A helical minibinder against an SCP2 sterol-binding domain

A methionine juts from one of the target's helices, right beside a phenylalanine, and offers a binder a flexible, oily handhold. The target is an SCP2 sterol-binding domain-containing protein from Rhodobacterales, possibly just one domain of it, and the binder is an 81-residue minibinder. All the structures and binding outcomes here come from computation, and none has been measured.

Target sequence: MSKVIENALIKINKKLRDNIFEDALKIEILEEGFIVVTQDGAFSEPFDVNCTMTSDLKTFEGILAGSIKASGAFMSGKLKIEGDISTAINFAKKLNSQ

Starting binder: SDAMERVFFRIWDNGEEGAERRFNRFANAFLRFKRSGYSSERLFRELERAVRRLAREMRRNGNELARELEREFRRMKRRRR

Predicted structure:
């Protein structure tokens, strides 16, 4: 598991903390790996998901930090969303609540 | 940016309880159509169906953005002629 994925897991779990995420989301970070987010937190093991978000590291870090809007990244093609897009929307909202 | 894109962002940001699946189909249809250069008749018809279904569900839920979605789609349709 790459250092990038390890750090991303820590950041995501910290931001979600007590916010229950009711779906299963895969985040694919090009050339780095993937993360799965469920109600039990974020981890890097395979899991059945209903939505996959794919981006490069820069775009993902911008979304996580709040400097890039997920909706804008999606519309510009920097973020690809496959499956249930509302899952990705809910994730983005929970990241930015506080 | 394009008026349909602005409507997309407004629906995304406001979230629509009870219409999430319909918004998902609309968003994907719109992105496919945009990537075609707004030129594919097949993708346009897919977008048209997605708009009609989303707008219907939004109206049922009392969401005023339904009218804006329909209006901007109608404007886009006219410009293609």
């Amino acid at each position: 598991m790459s250092k990038v994925i390890e750090n991303a897991l820590i950041k995501i779990n910290k931001k979600l903390r007590d916010n229950i995420f009711e779906d299963a989301l895969k985040i694919e970070i090009l050339e780095e790996g993937f993360i799965v987010v469920t109600q039990d937190g974020a981890f890097s093991e395979p899991f059945d998901v209903n939505c996959t978000m794919t981006s490069d590291l820069k775009t993902f870090e911008g979304i996580l930090a709040g400097s890039i809007k997920a909706s804008g990244a999606f519309m510009s093609g920097k973020l690809k969303i496959e499956g249930d897009i509302s899952t990705a929307i809910n994730f983005a909202k929970k990241l930015n609540s506080q | 940016s394009d008026a349909m894109e602005r409507v997309f962002f407004r629906i995304w940001d406001n979230g629509e309880e009870g219409a999430e699946r319909r918004f998902n189909r609309f968003a994907n249809a719109f992105l496919r159509f945009k990537r075609s250069g707004y030129s594919s008749e097949r993708l346009f018809r897919e977008l048209e169906r997605a708009v009609r279904r989303l707008a219907r569900e939004m109206r049922r839920n009392g969401n005023e953005l339904a009218r804006e979605l329909e209006r901007e789609f109608r404007r886009m349709k006219r410009r293609r002629r």

The methionine is the target's Met75 and its neighbor is Phe74. The binder lays its first two helices across this pair and the nearby Ile85 and Ile89. Each design is made from the baseline, the best sequence so far, and compared with it. All mutations are in the binder.

The first design is E5R, in the first helix, where Glu5 lies against the target's Met75. It is far less likely to bind, by the model, and no reliable complex emerges. Arginine is longer and reverses the charge on an already arginine-rich binder, and either change might be responsible.

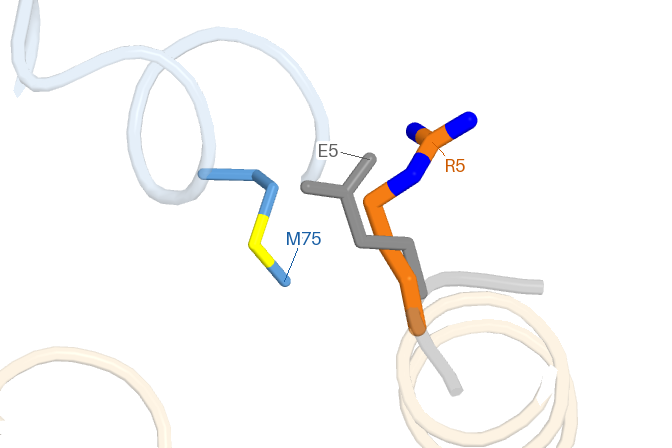
Close-up of E5R beside target Met75, with the old side chain gray, the new one orange and target residues blue. Throughout, dashed lines are the polar contacts of just the one model drawn; the discussion ignores those that don't recur across predictions.

W12L and F30L come together. Trp12, in the first helix, spreads over the target's Ala70, Ser71, Phe74, Ile81, Ile85 and Ile89, while Phe30, in the second, rests on Met75. The pair ranks lower, and its placement on the target is uncertain. Leucine probably cannot cover what the tryptophan does, but this design cannot separate the two mutations.

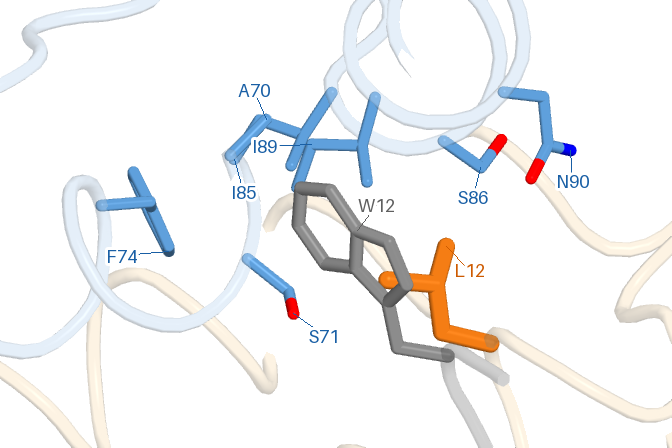
W12L among target residues including Ala70, Phe74, Ile85 and Ile89.

F23V shortens a second-helix residue that leans on the target's Ile89. The predicted loss is large, with no dependable binding arrangement. Valine may be too short to reach the isoleucine, and its branching next to the backbone also suits a helix less well.

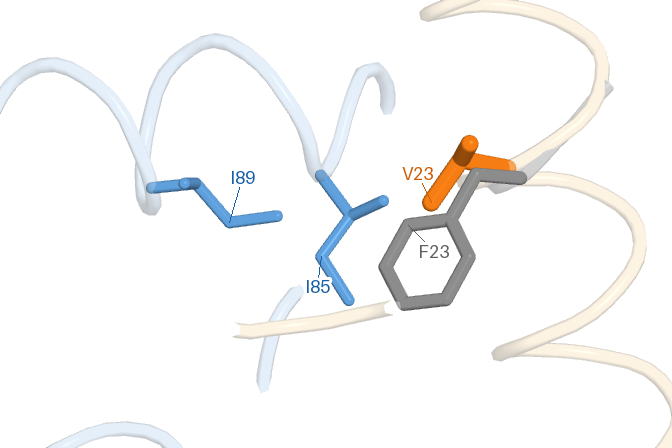
F23V with target Ile85 and Ile89.

The next design combines D13Q and A27I. Asp13 only grazes the target's Lys93, whereas Ala27, in the second helix, sits against Phe74. Together the mutations are expected to hurt badly, and the model cannot settle on a complex. Isoleucine may crowd a spot that fits a methyl group, though losing an acid near the lysine could also matter.

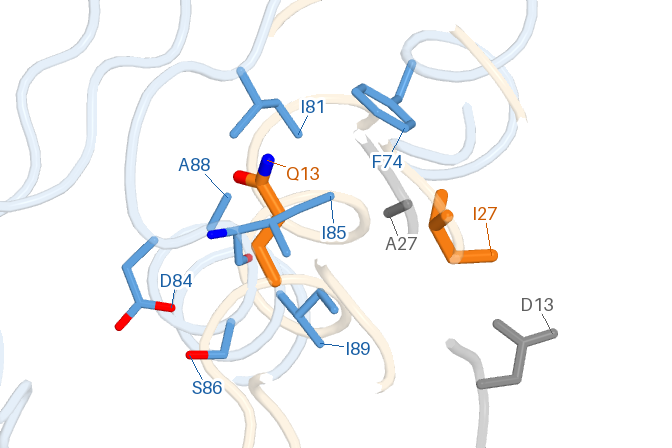
A27I and D13Q, with target residues including Phe74, Ile81 and Ile85.

F8W and D13V both fall in the first helix. Phe8 nestles against the target's Phe74 and Met75, and Asp13 is the acid brushing Lys93. This design ranks far lower and has no trustworthy position on the target. The larger ring might not fit, or valine might unsettle the helix, and the two effects cannot be told apart.

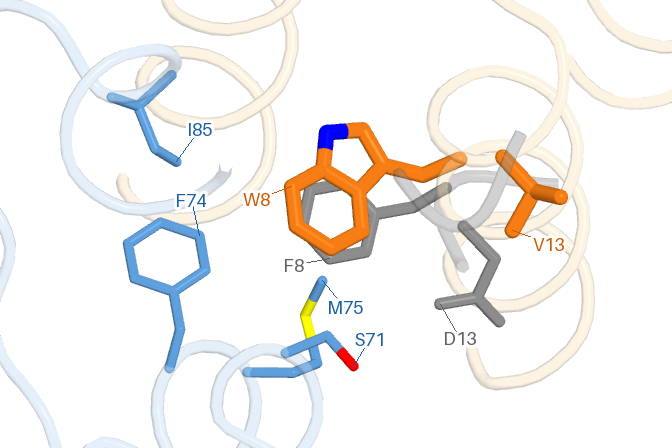
F8W and D13V, with target Ser71, Phe74, Met75 and Ile85.

A27F and N28Q change neighbors in the second helix, the alanine on the target's Phe74 and an asparagine that skims Phe74 and Ile81. The result is a large predicted loss, with the docking left unresolved. Aromatic rings often pair well, but only if there is room, and this one may push the helix away. The glutamine's share is unknown.

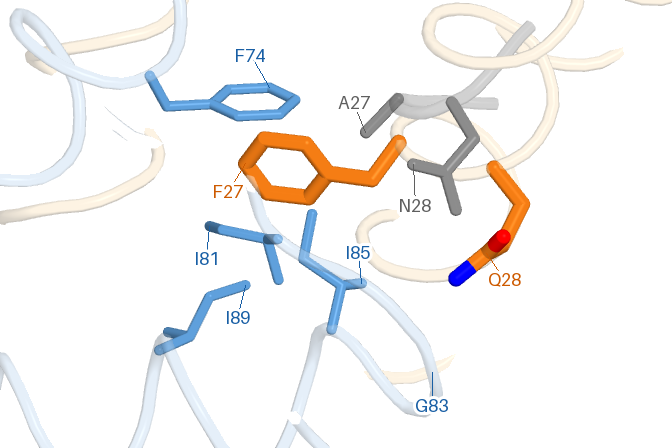
A27F and N28Q near target Phe74, Ile81, Gly83 and Ile85.

F9W and F30Y exchange one aromatic for another in each helix. Phe9 covers the target's Ser71, Gly72 and Met75, and Phe30 also meets Met75. By the model, binding becomes much less likely, and no clear interface remains. Both replacements add bulk and a polar group around the methionine, and either could spoil the fit.

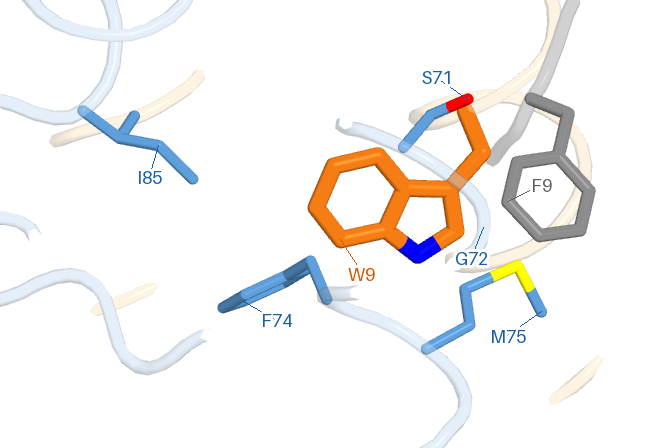
F9W with target residues including Ser71, Gly72 and Met75.

W12M is paired with A27E, altering the broadly packed tryptophan and the alanine facing the target's Phe74. The design falls far down the ranking, without a credible complex. Methionine lacks the broad face of an indole, and glutamate brings charge to a nonpolar surface, so both are suspects.

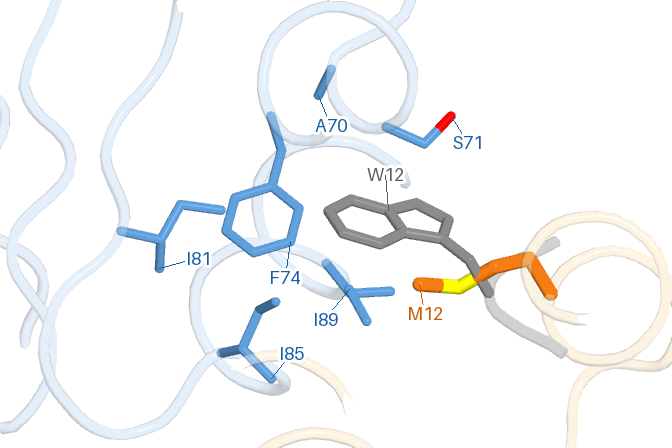
W12M among target Ala70, Ser71, Phe74, Ile81, Ile85 and Ile89.

A27D changes only the alanine on the target's Phe74. It is expected to hurt severely, and the binder finds no definite seat. This time position 27 alone is responsible. Burying a carboxylate against a phenyl ring would strip it of water with little in return, and the extra size may be a problem too.

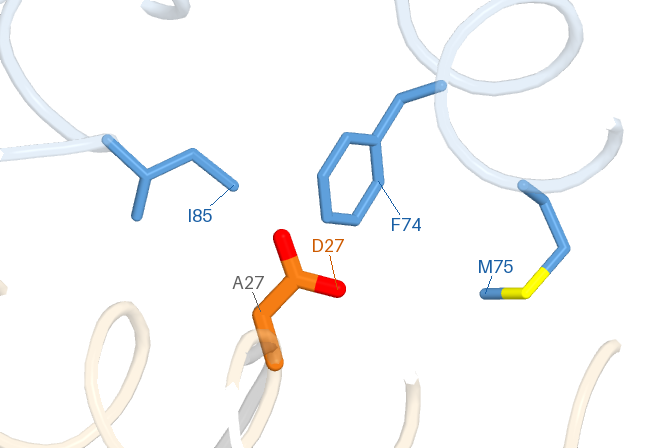
A27D near target Phe74, Met75 and Ile85.

F9H replaces the first-helix ring lying over the target's Ser71, Gly72 and Met75. The design ranks higher and becomes the baseline. His9 gives up the contacts with Gly72 and Met75, but still packs against Ser71 and now hydrogen bonds to it. A smaller, polar ring seems to suit this edge of the site, since it can satisfy the serine as phenylalanine cannot.

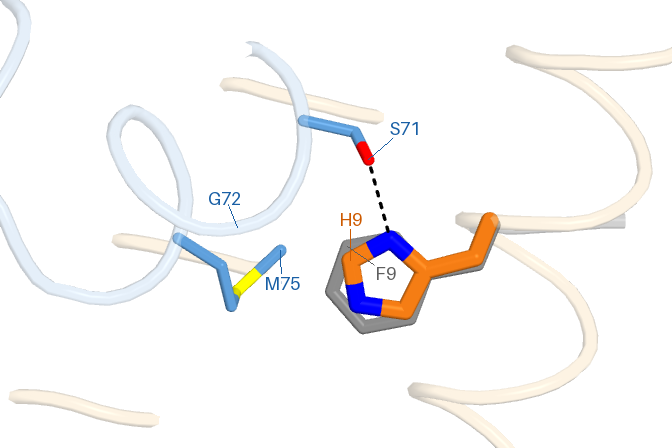
F9H with target Ser71, Gly72 and Met75.

With His9 in place, F8I alters the adjacent ring, which now touches the target's Ser71 as well as Phe74 and Met75. The model gives a steep loss and no convincing complex. Isoleucine is still hydrophobic, so the position probably depends on the reach and flat shape of the phenyl ring.

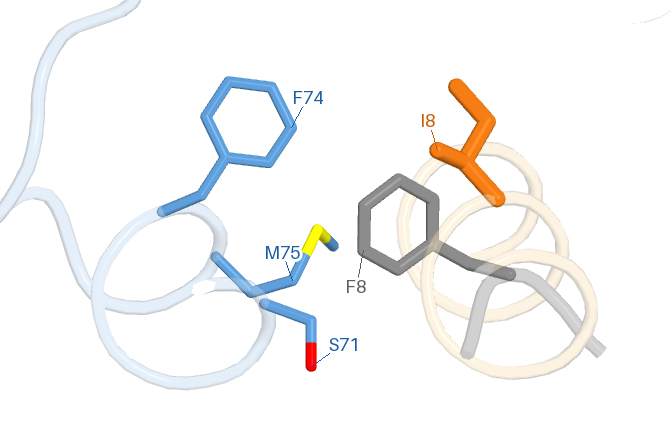
F8I beside target Ser71, Phe74 and Met75.

E5G removes the side chain that lies along the target's Met75. The design is less likely to bind, by the model, and Gly5 makes no lasting contact with the target. Glycine offers nothing to pack with and tends to loosen a helix. Since arginine also ranks lower here, glutamate's particular length and charge may both count.

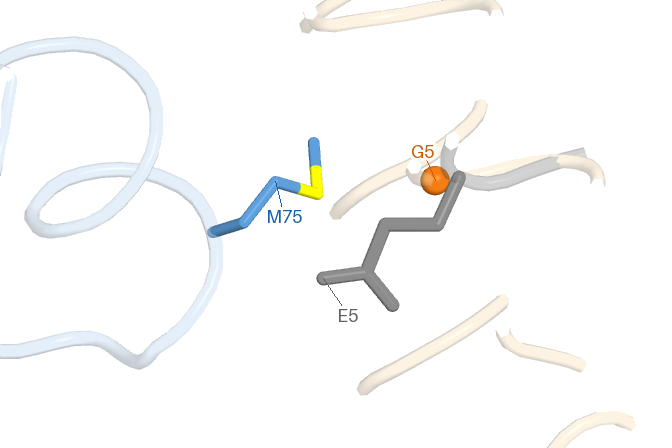
E5G next to target Met75.

W12F trims the tryptophan that stretches from the target's Ala70, Ser71 and Phe74 to its three isoleucines. The predicted loss is large, and the binding mode becomes uncertain. With no second mutation to share the blame, this suggests that one aromatic ring is too little for the hollow. The earlier designs carrying leucine and methionine fit that reading.

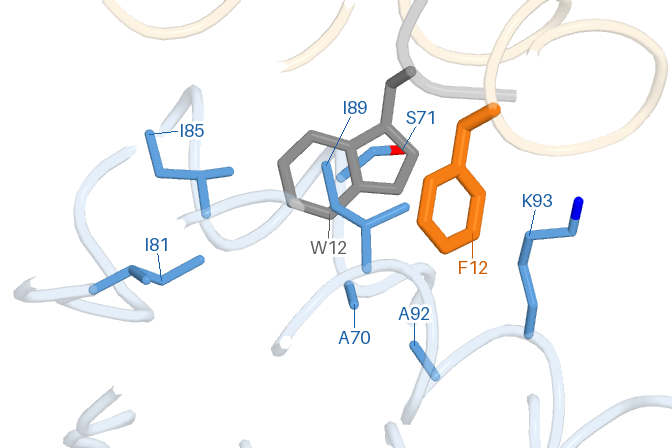
W12F with target residues including Ala70, Ile81, Ile85 and Ile89.

E5F and K34W put aromatics at two positions that touch the target's Met75, one in each helix. The combination ranks much lower, with no well-defined complex. Methionine often favors aromatic neighbors, but Phe8 and Phe30 already flank this one, so more rings may overcrowd it. Neither mutation can be singled out.

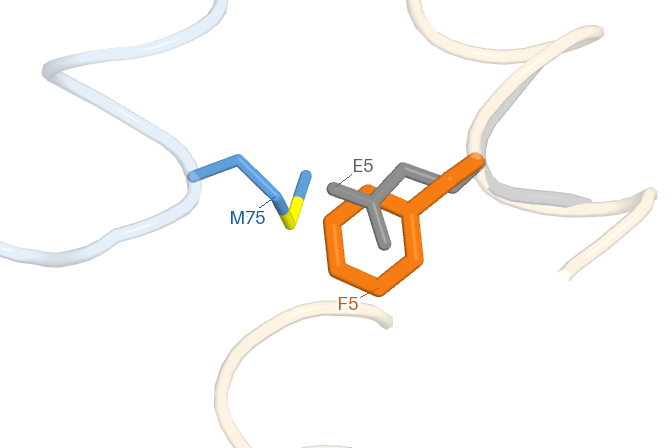
E5F beside target Met75.

F30L now appears alone, at the second-helix phenylalanine resting on the target's Met75. It gives a predicted gain and joins His9 in the baseline. Leu30 keeps the contact with Met75, while the binder's Trp12 loses its contact with the target's Phe74. The contacts do not explain the gain, though a smaller side chain may settle more easily beside the methionine. The result also points to W12L as the trouble in the earlier pairing, although that design lacked His9.

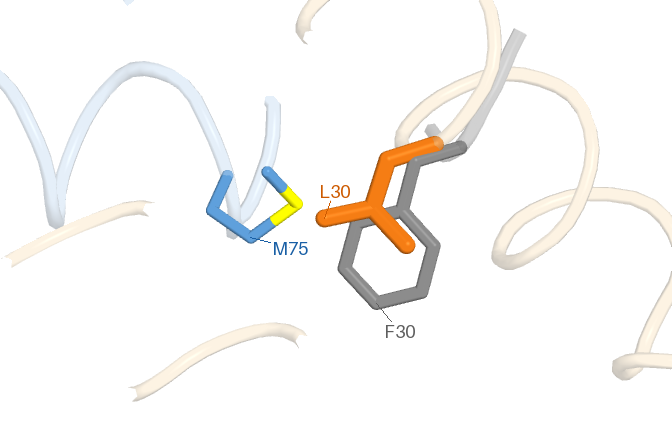
F30L against target Met75.

R35P lies farther along the second helix, where Arg35 just reaches the target's Ser76 and Gly77. It is expected to hurt. Pro35 has no persistent target contact, and the binder's neighboring Lys34 loses its hold on Met75. Proline cannot donate a backbone hydrogen bond, so it probably distorts the turn that presents the lysine.

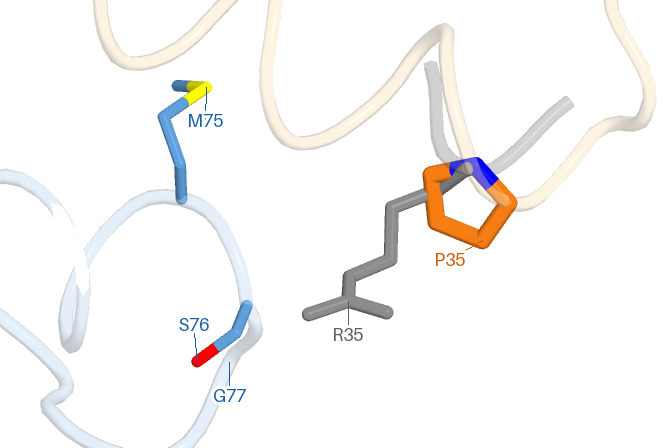
R35P near target Met75, Ser76 and Gly77.

N14T and E16P sit around the end of the first helix. Asn14 makes no regular contact with the target, and Glu16, in the following loop, lies on the target's Ile89. This design is more likely to bind, by the model, and both mutations enter the baseline. Thr14 lightly brushes Lys93, and Pro16 keeps the contact with Ile89. Proline may stiffen the loop and give the isoleucine an uncharged partner, but the credit belongs to the pair.

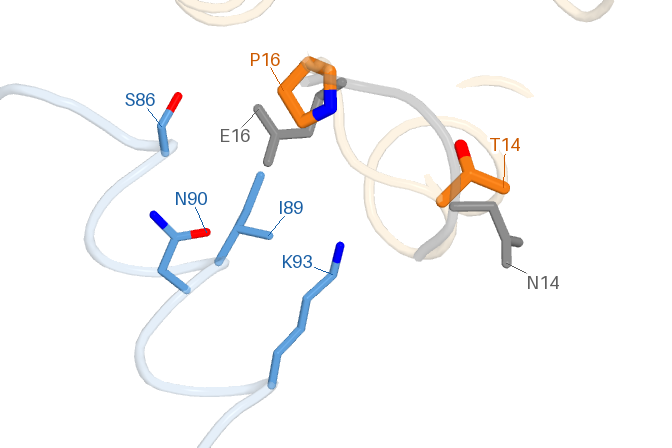
E16P and N14T with target Ser86, Ile89, Asn90 and Lys93.

R35Q and R81Q remove two positive charges from the binder. Arg35 grazes the target's Gly77, and Arg81, at the binder's tail, has no stable target contact. The ranking is essentially unchanged, so the baseline stands. Neither glutamine engages the target consistently, and the binder's Asn24 loses a hydrogen bond to the backbone of Ile85. Tolerance of glutamine at 35 suggests that proline's cost there comes from the backbone more than from the missing arginine.

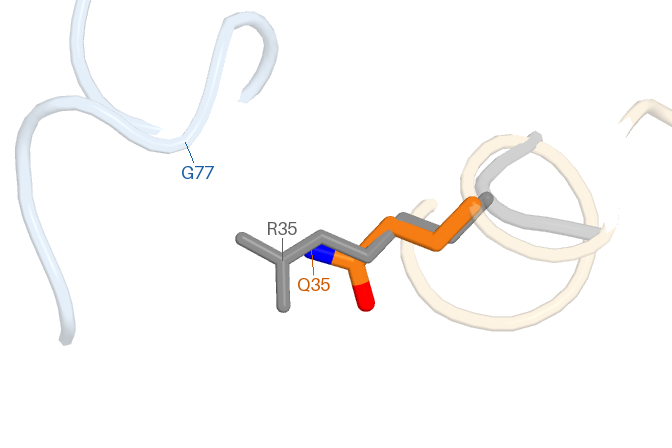
R35Q near target Gly77.

A27W puts the largest side chain in place of the alanine touching the target's Phe74. Predicted binding drops sharply, and the model offers no firm placement. Every design that enlarges this residue ranks far lower, whether the replacement is charged, aliphatic or aromatic, which points to a lack of space.

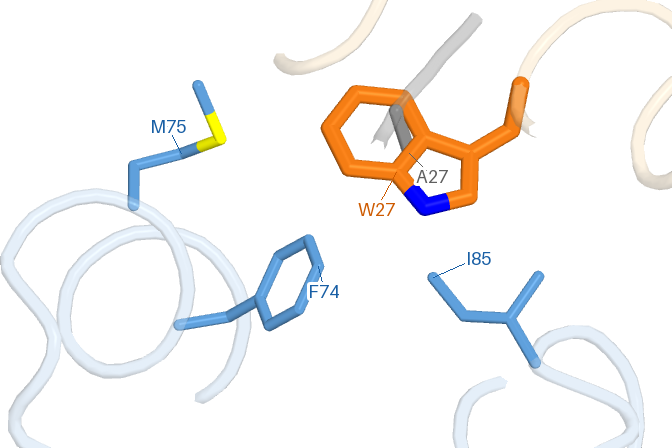
A27W with target Phe74, Met75 and Ile85.

The best design overall carries F9H, N14T, E16P and F30L. It ranks far above the start, and its interface is predicted with confidence.

Final binder: SDAMERVFHRIWDTGPEGAERRFNRFANALLRFKRSGYSSERLFRELERAVRRLAREMRRNGNELARELEREFRRMKRRRR

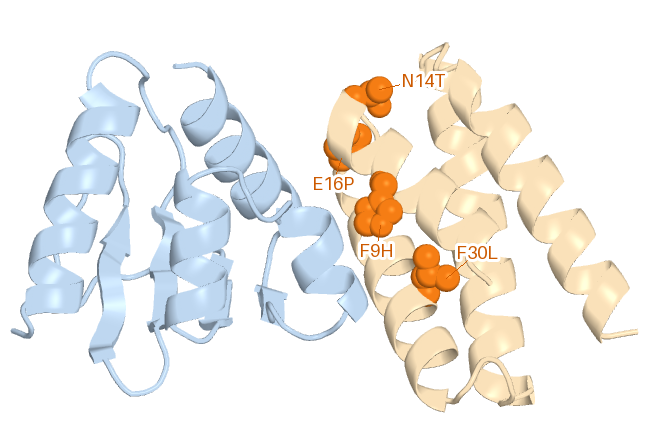
The whole final complex, with the target pale blue, the binder pale orange and the side chains that differ from the start as orange spheres.

For this target, the predictions favor a closely fitted hydrophobic core. On the binder, that means tryptophan at 12 for the hollow lined by the target's Ala70 and isoleucines, phenylalanine at 8 against Phe74 and Met75, phenylalanine at 23 on Ile89, and the small alanine at 27 facing Phe74. Around the target's Met75, they favor leucine over phenylalanine at 30, alongside the binder's Glu5, Leu31 and Lys34.

At the rim, the model favors histidine at 9, hydrogen bonded to the target's Ser71, and the pairing of Thr14 with a loop proline at 16. The binder's Asn24 bonds to the backbone of the target's Gly83 and Ile85, and Lys34 to that of Met75, though neither side chain is tested alone. The predictions argue against shrinking positions 8, 12 or 23, enlarging or charging 27, putting arginine or glycine at 5, piling larger aromatics around Met75, and placing proline at 35 within the second helix.